Target, a secreted protein from Mycobacteriaceae: MTGMGRITAALLATASTATLTLALAPAAEAAPHQVKYVISSDRDFLSQTLVLQNEPPSKSAYDTESSKYLVRNSTRIAPDAPFVVETTLNDPTQWAYVSASAAAKAVTGAPVFHCEVYVDGALATQADGETAVTCSLRQW

Starting nanobody, numbered sequentially along its chain: QLQLVESGGGLVQAGGSMRLSCAASGTIKSSIVGWHRQAPGKQRELVAKIFFEHAWYDDSVKGRFTISRDNTKNTVYLQMNSLKVEDTAVYYCAARPLGGHIEEYWGQGTQVTVSS

All structures and effects on binding here are a prediction model's presumably reasonable guesses, and none was measured.

## Trial 1: W56E

The substitution W56E, in the binder's CDR2, left computed binding about the same. The starting design had no reliable placement on the target. In the variant, E56 formed a salt bridge with target R43 but also lay near the negative target D42, so attraction and repulsion may have offset each other. The starting design remained the running best.

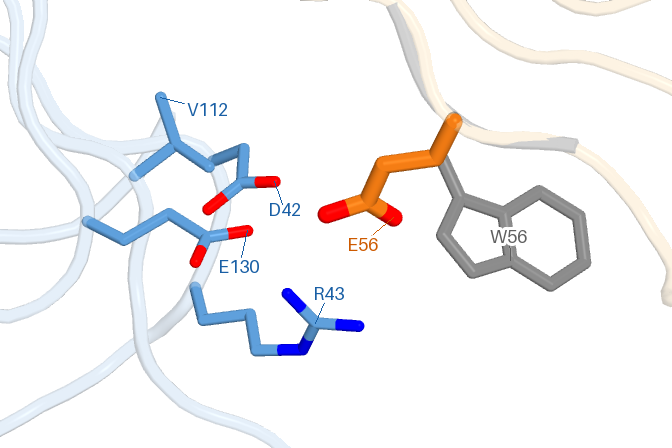
W56E with target D42, R43, V112 and E130, the old binder overlaid on the new pose, with the old side chain gray, the new one orange and target residues blue. Only one of the repeated predictions is pictured each time, with dashes for its possible hydrogen bonds; the discussion ignores those that don't recur across predictions.

## Trial 2: L98H

With L98H in CDR3, computed binding went down. A polar ring replaced an aliphatic side chain, but neither version docked convincingly, so no contact could explain the loss.

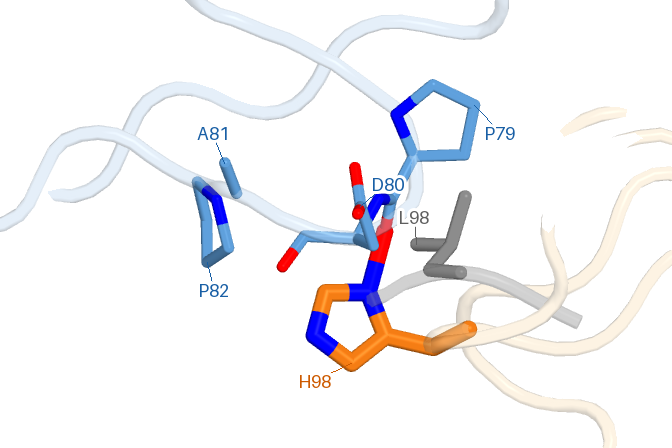
L98H with target P79, D80, A81 and P82, the old binder overlaid on the new pose.

## Trial 3: R96Y

R96Y, also in CDR3, was expected to give a weaker binder. It exchanged a flexible, positive side chain for a neutral aromatic one, and the binder's placement stayed uncertain.

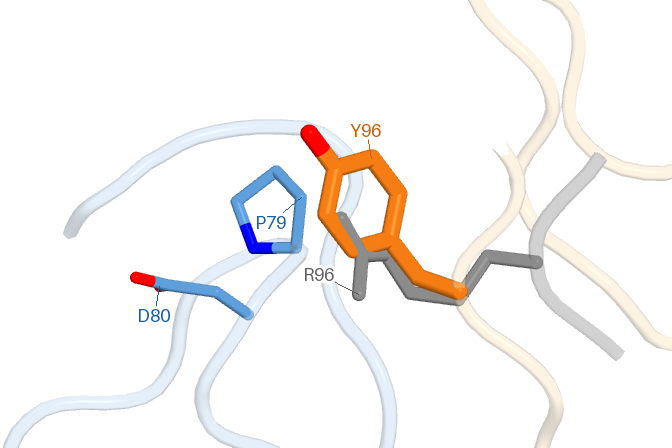
R96Y with target P79 and D80.

## Trial 4: L98Y

The CDR3 substitution L98Y sent computed binding down. Like histidine, tyrosine put a flat ring in place of a branched side chain. That shape may have suited the loop poorly, though there was no dependable pose to confirm it.

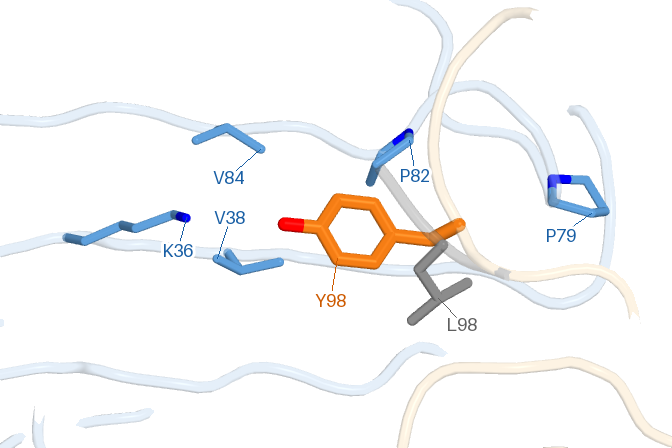
L98Y with target K36, V38, P79, P82 and V84, the old binder overlaid on the new pose.

## Trial 5: G99Y

After G99Y in CDR3, computed binding fell. Glycine allows backbone conformations that tyrosine disfavors, which could have mattered here, but the pose was unsettled both before and after.

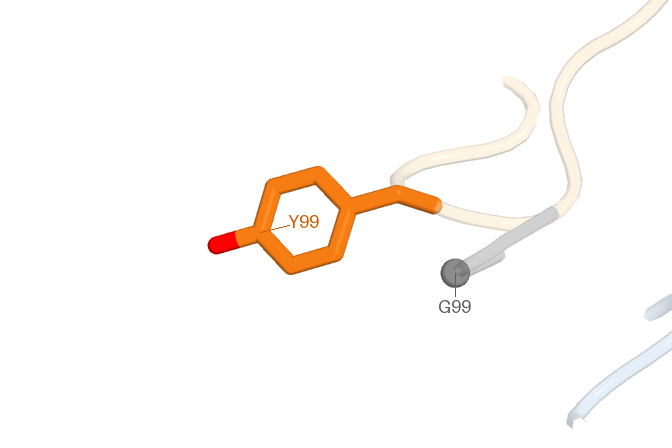
G99Y, the old binder overlaid on the new pose, with no target residue near enough to draw.

## Trial 6: K49G

K49G in CDR2 made for a weaker expected binder. It removed a positive charge and loosened the backbone, and without a trustworthy pose the two effects could not be separated.

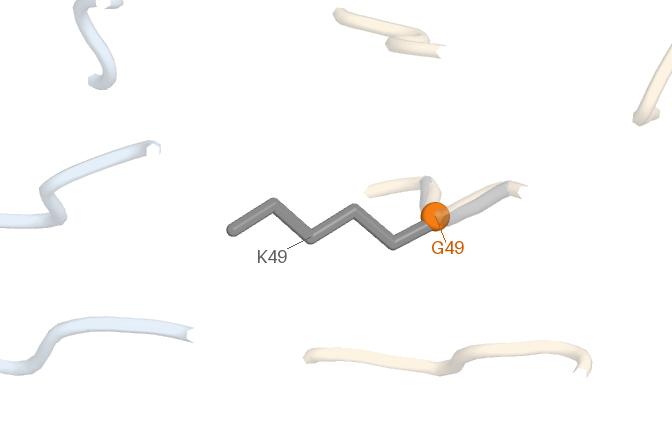
K49G, the old binder overlaid on the new pose, with no target residue within drawing range.

## Trial 7: H54M

The CDR2 substitution H54M lowered computed binding. Methionine lacks histidine's ring and hydrogen-bonding nitrogens, but the complex was too uncertain to show whether either mattered.

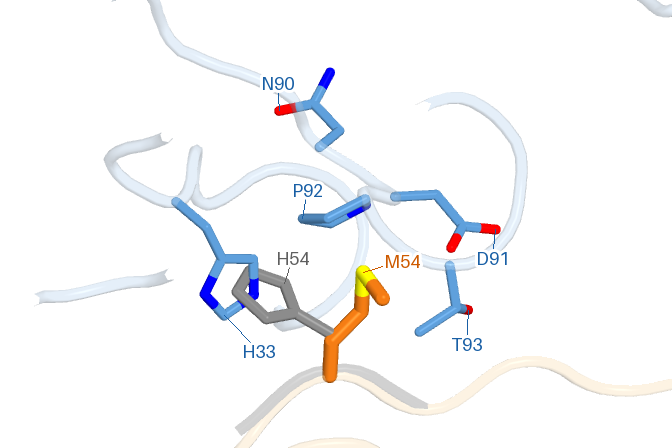
H54M with target H33, N90, D91, P92 and T93, the old binder overlaid on the new pose.

## Trial 8: E53S

With E53S in CDR2, computed binding went up, and this variant became the running best. The binder now took a credible pose, in which S53 hydrogen-bonded to target D128, with backbone as well as side-chain involvement. A glutamate there would probably have been repelled by that aspartate, whereas serine's small, neutral hydroxyl could donate a hydrogen bond to it.

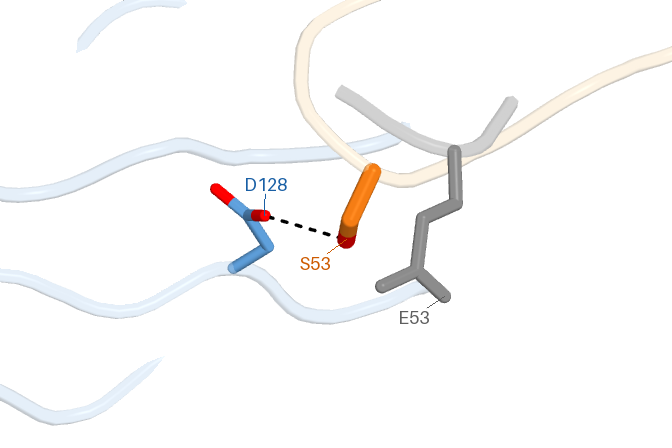
E53S with target D128.

## Trial 9: L98S

L98S, made in CDR3 of the design carrying S53, brought computed binding down. L98 had rested against target P79, and with serine the binder no longer had a well-defined placement. Serine was probably too small and polar to replace that hydrophobic contact.

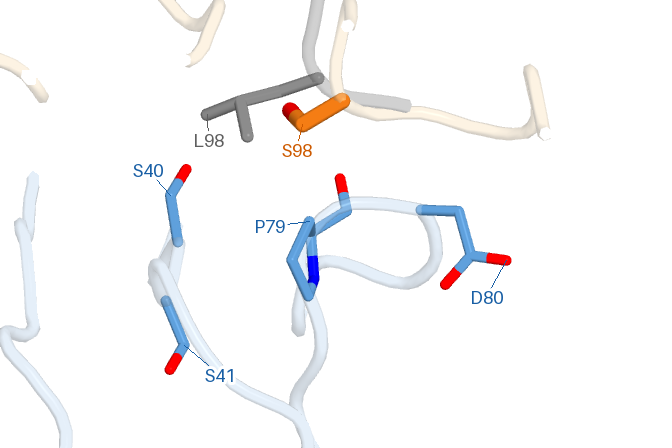
L98S with target S40, S41, P79 and D80.

## Trial 10: L98F

L98F was expected to give a much weaker binder. The pose in which leucine met target P79 again gave way to an uncertain one. Since phenylalanine is also hydrophobic, the position seemed to depend on shape as well as on a nonpolar surface.

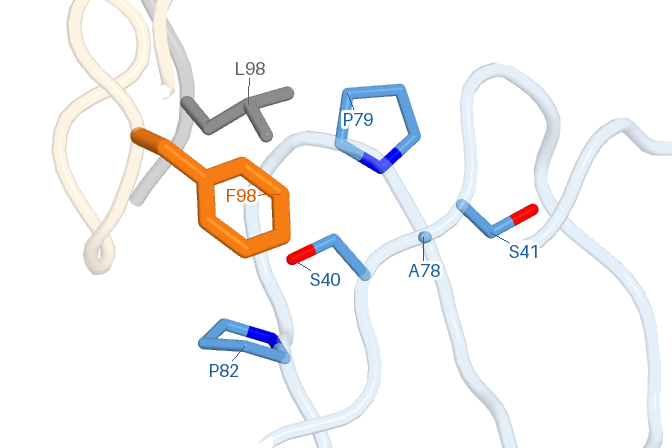
L98F with target S40, S41, A78, P79 and P82.

## Trial 11: W56E

W56E, this time alongside S53, raised computed binding and was carried forward. W56 had made no consistent contact with the target, while E56 formed a salt bridge with target R43, despite the nearby negative charge of target D42. The same contacts had brought no gain in trial 1, so the salt bridge may have paid off only once S53 had settled CDR2 against the target.

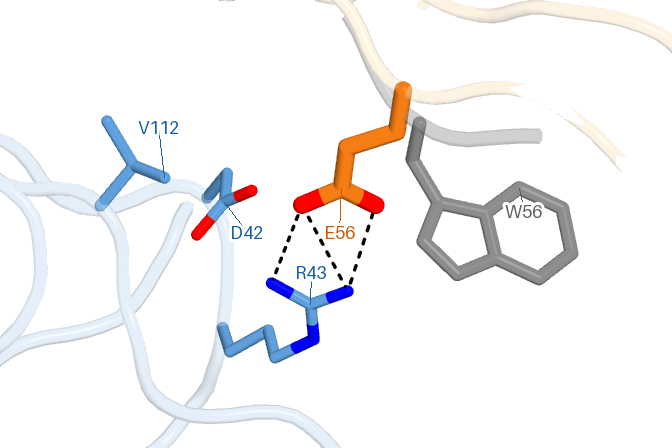
W56E with target D42, R43 and V112.

## Trial 12: I32T

After I32T in CDR1, computed binding dropped sharply. I32 had packed against target D42 and P79, whereas the smaller, more polar threonine held no lasting contact. The binder also lost the K49 salt bridge to target D42, the F51 contact with target H114 and the R96 contact with target P79. This suggested that isoleucine helped seat both of the other loops.

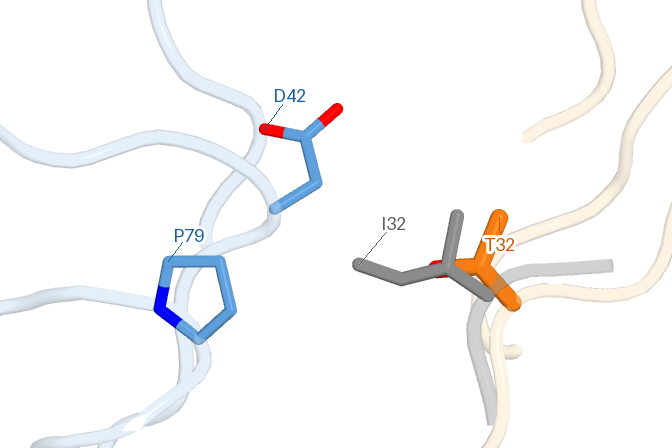
I32T with target D42 and P79.

## Trial 13: K49D

The charge reversal K49D in CDR2 produced a far weaker expected binder. K49 had formed a salt bridge with target D42, although it also lay near the positive target R43. With aspartate, no reliable pose remained. Repulsion from D42 probably outweighed any attraction the short side chain could gain from R43.

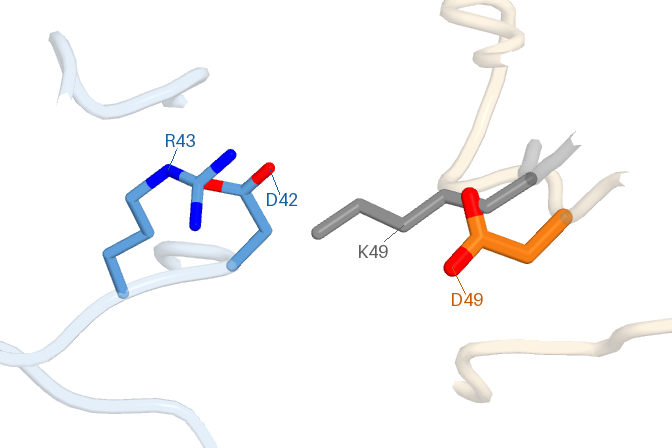
K49D with target D42 and R43.

## Trial 14: I102S

After I102S in CDR3, computed binding rose sharply, and S102 joined S53 and E56 in the running best. Both isoleucine and serine lay against target D80, so the contacts did not explain the gain. A small polar residue may simply have been a better neighbor for a carboxylate than a bulky hydrophobic one.

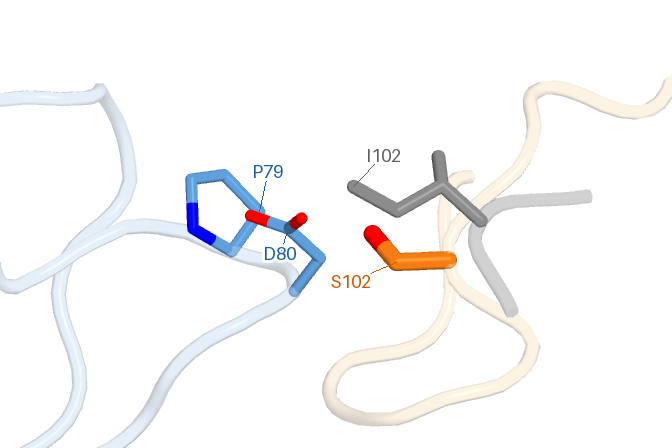
I102S with target P79 and D80.

## Trial 15: F51Y

F51Y in CDR2 sent computed binding far down. F51 had nestled among target S40, S41, D42, V112 and H114. Tyrosine gained hydrogen bonds to the S40 side chain and the backbone of S40 and S41, but lost the contact with H114, and binder R96 came away from target P79. Making room for the hydroxyl may have shifted the binder, costing more in packing than the new bonds returned.

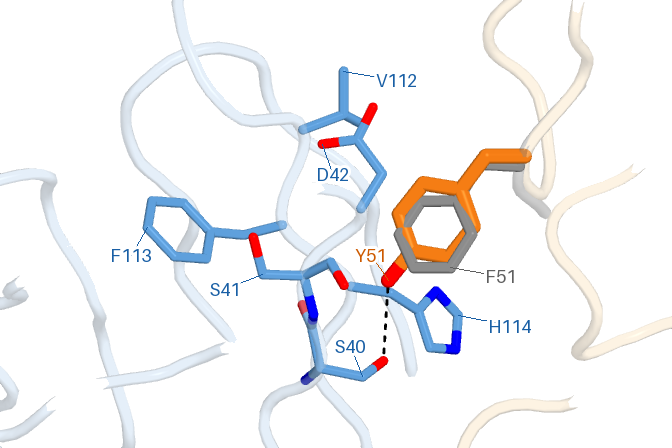
F51Y with target S40, S41, D42, V112, F113 and H114.

## Trial 16: L98Y

L98Y, now made on the design with S53, E56 and S102, was expected to yield a much weaker binder. Where leucine had packed against target P79, tyrosine only grazed target D80. Binder K29 gained a salt bridge to target E116 and a hydrogen bond to target Y118, and binder F52 met target S40. However, the salt bridges from K49 to target D42 and from E56 to target R43 disappeared, as did the F51 contact with target H114. The larger ring appeared to push the binder into a different, poorer arrangement.

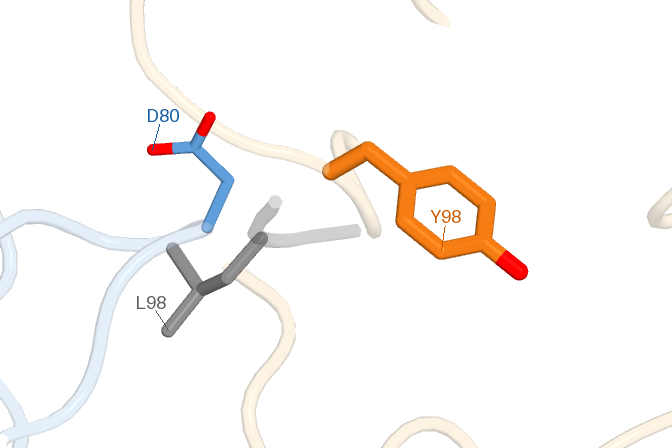
L98Y with target D80, the old binder overlaid on the new pose.

## Trial 17: L98V

With L98V, computed binding went down steeply. Valine touched target P79 as leucine had, so the contacts left the drop unexplained. Taken with the histidine, tyrosine, serine and phenylalanine variants, it suggested a need for leucine's particular length and branching.

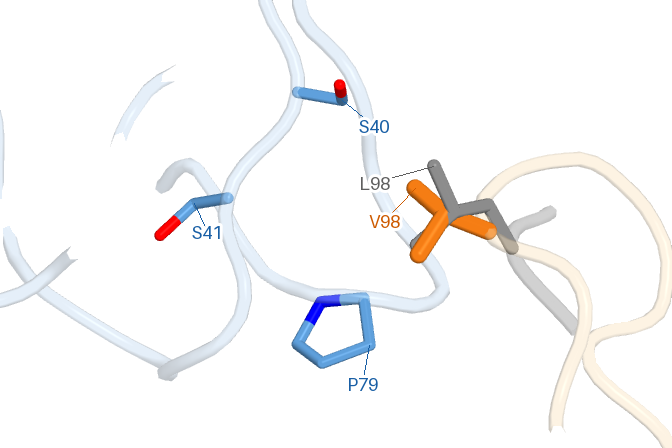
L98V with target S40, S41 and P79.

## Trial 18: R96E

R96E in CDR3 caused a large fall in computed binding. Arginine had lain against target P79, which the shorter glutamate scarcely reached, and binder S102 lost its contact with target D80. Since tyrosine had also lowered computed binding here, arginine's long reach, its positive charge near an acidic loop, or both probably mattered.

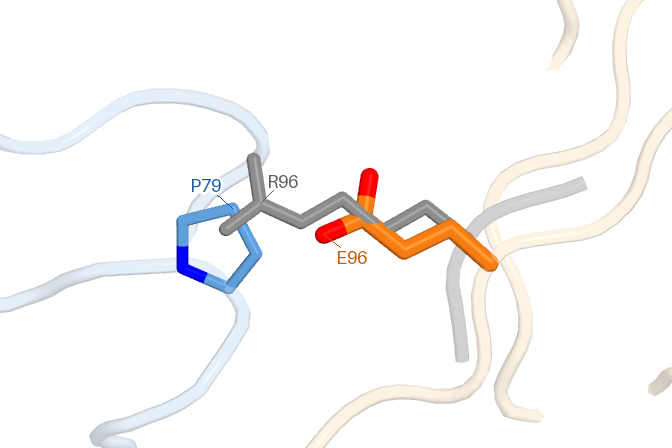
R96E with target P79.

## The final design

The best design overall carried E53S, W56E and I102S. It was expected to be a far stronger binder than the starting design, and its interface was predicted with moderate confidence.

Final sequence: QLQLVESGGGLVQAGGSMRLSCAASGTIKSSIVGWHRQAPGKQRELVAKIFFSHAEYDDSVKGRFTISRDNTKNTVYLQMNSLKVEDTAVYYCAARPLGGHSEEYWGQGTQVTVSS

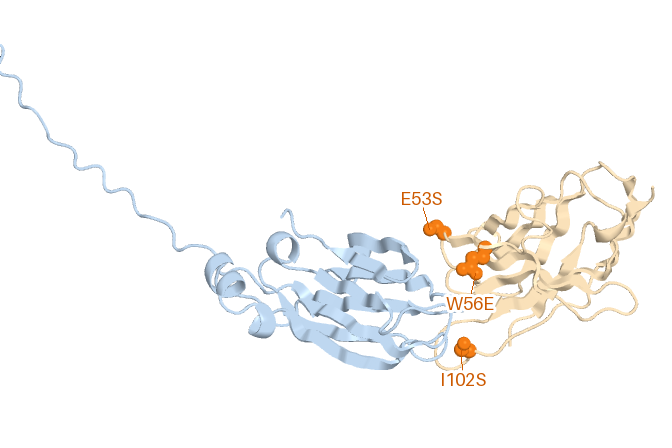
The whole final complex, with the target pale blue, the binder pale orange and the side chains that differ from the start as orange spheres.

## What the predictions favored

Against this largely acidic site, the predictions favored small polar binder residues beside target aspartates: S53 at D128 and S102 at D80. They also favored complementary charges, with binder K49 facing target D42 and, once S53 was present, binder E56 facing target R43.

Packing called for closely fitted side chains: I32 on target D42 and P79, F51 on the target patch around S40, V112 and H114, and L98 and R96 on target P79. Binder G99 added a backbone hydrogen bond to that proline, and H54 lay against target V112 and E130, though each was varied only before a pose had settled. Binder F52 touched target H114 and was never varied.

The predictions argued against acidic residues at binder positions 49, 53 and 96, a bulky isoleucine at 102, and every replacement tried for L98. Even the conservative I32T, F51Y and L98V cut computed binding heavily, so the favored course was to preserve those hydrophobic shapes and tune the polar contacts around them.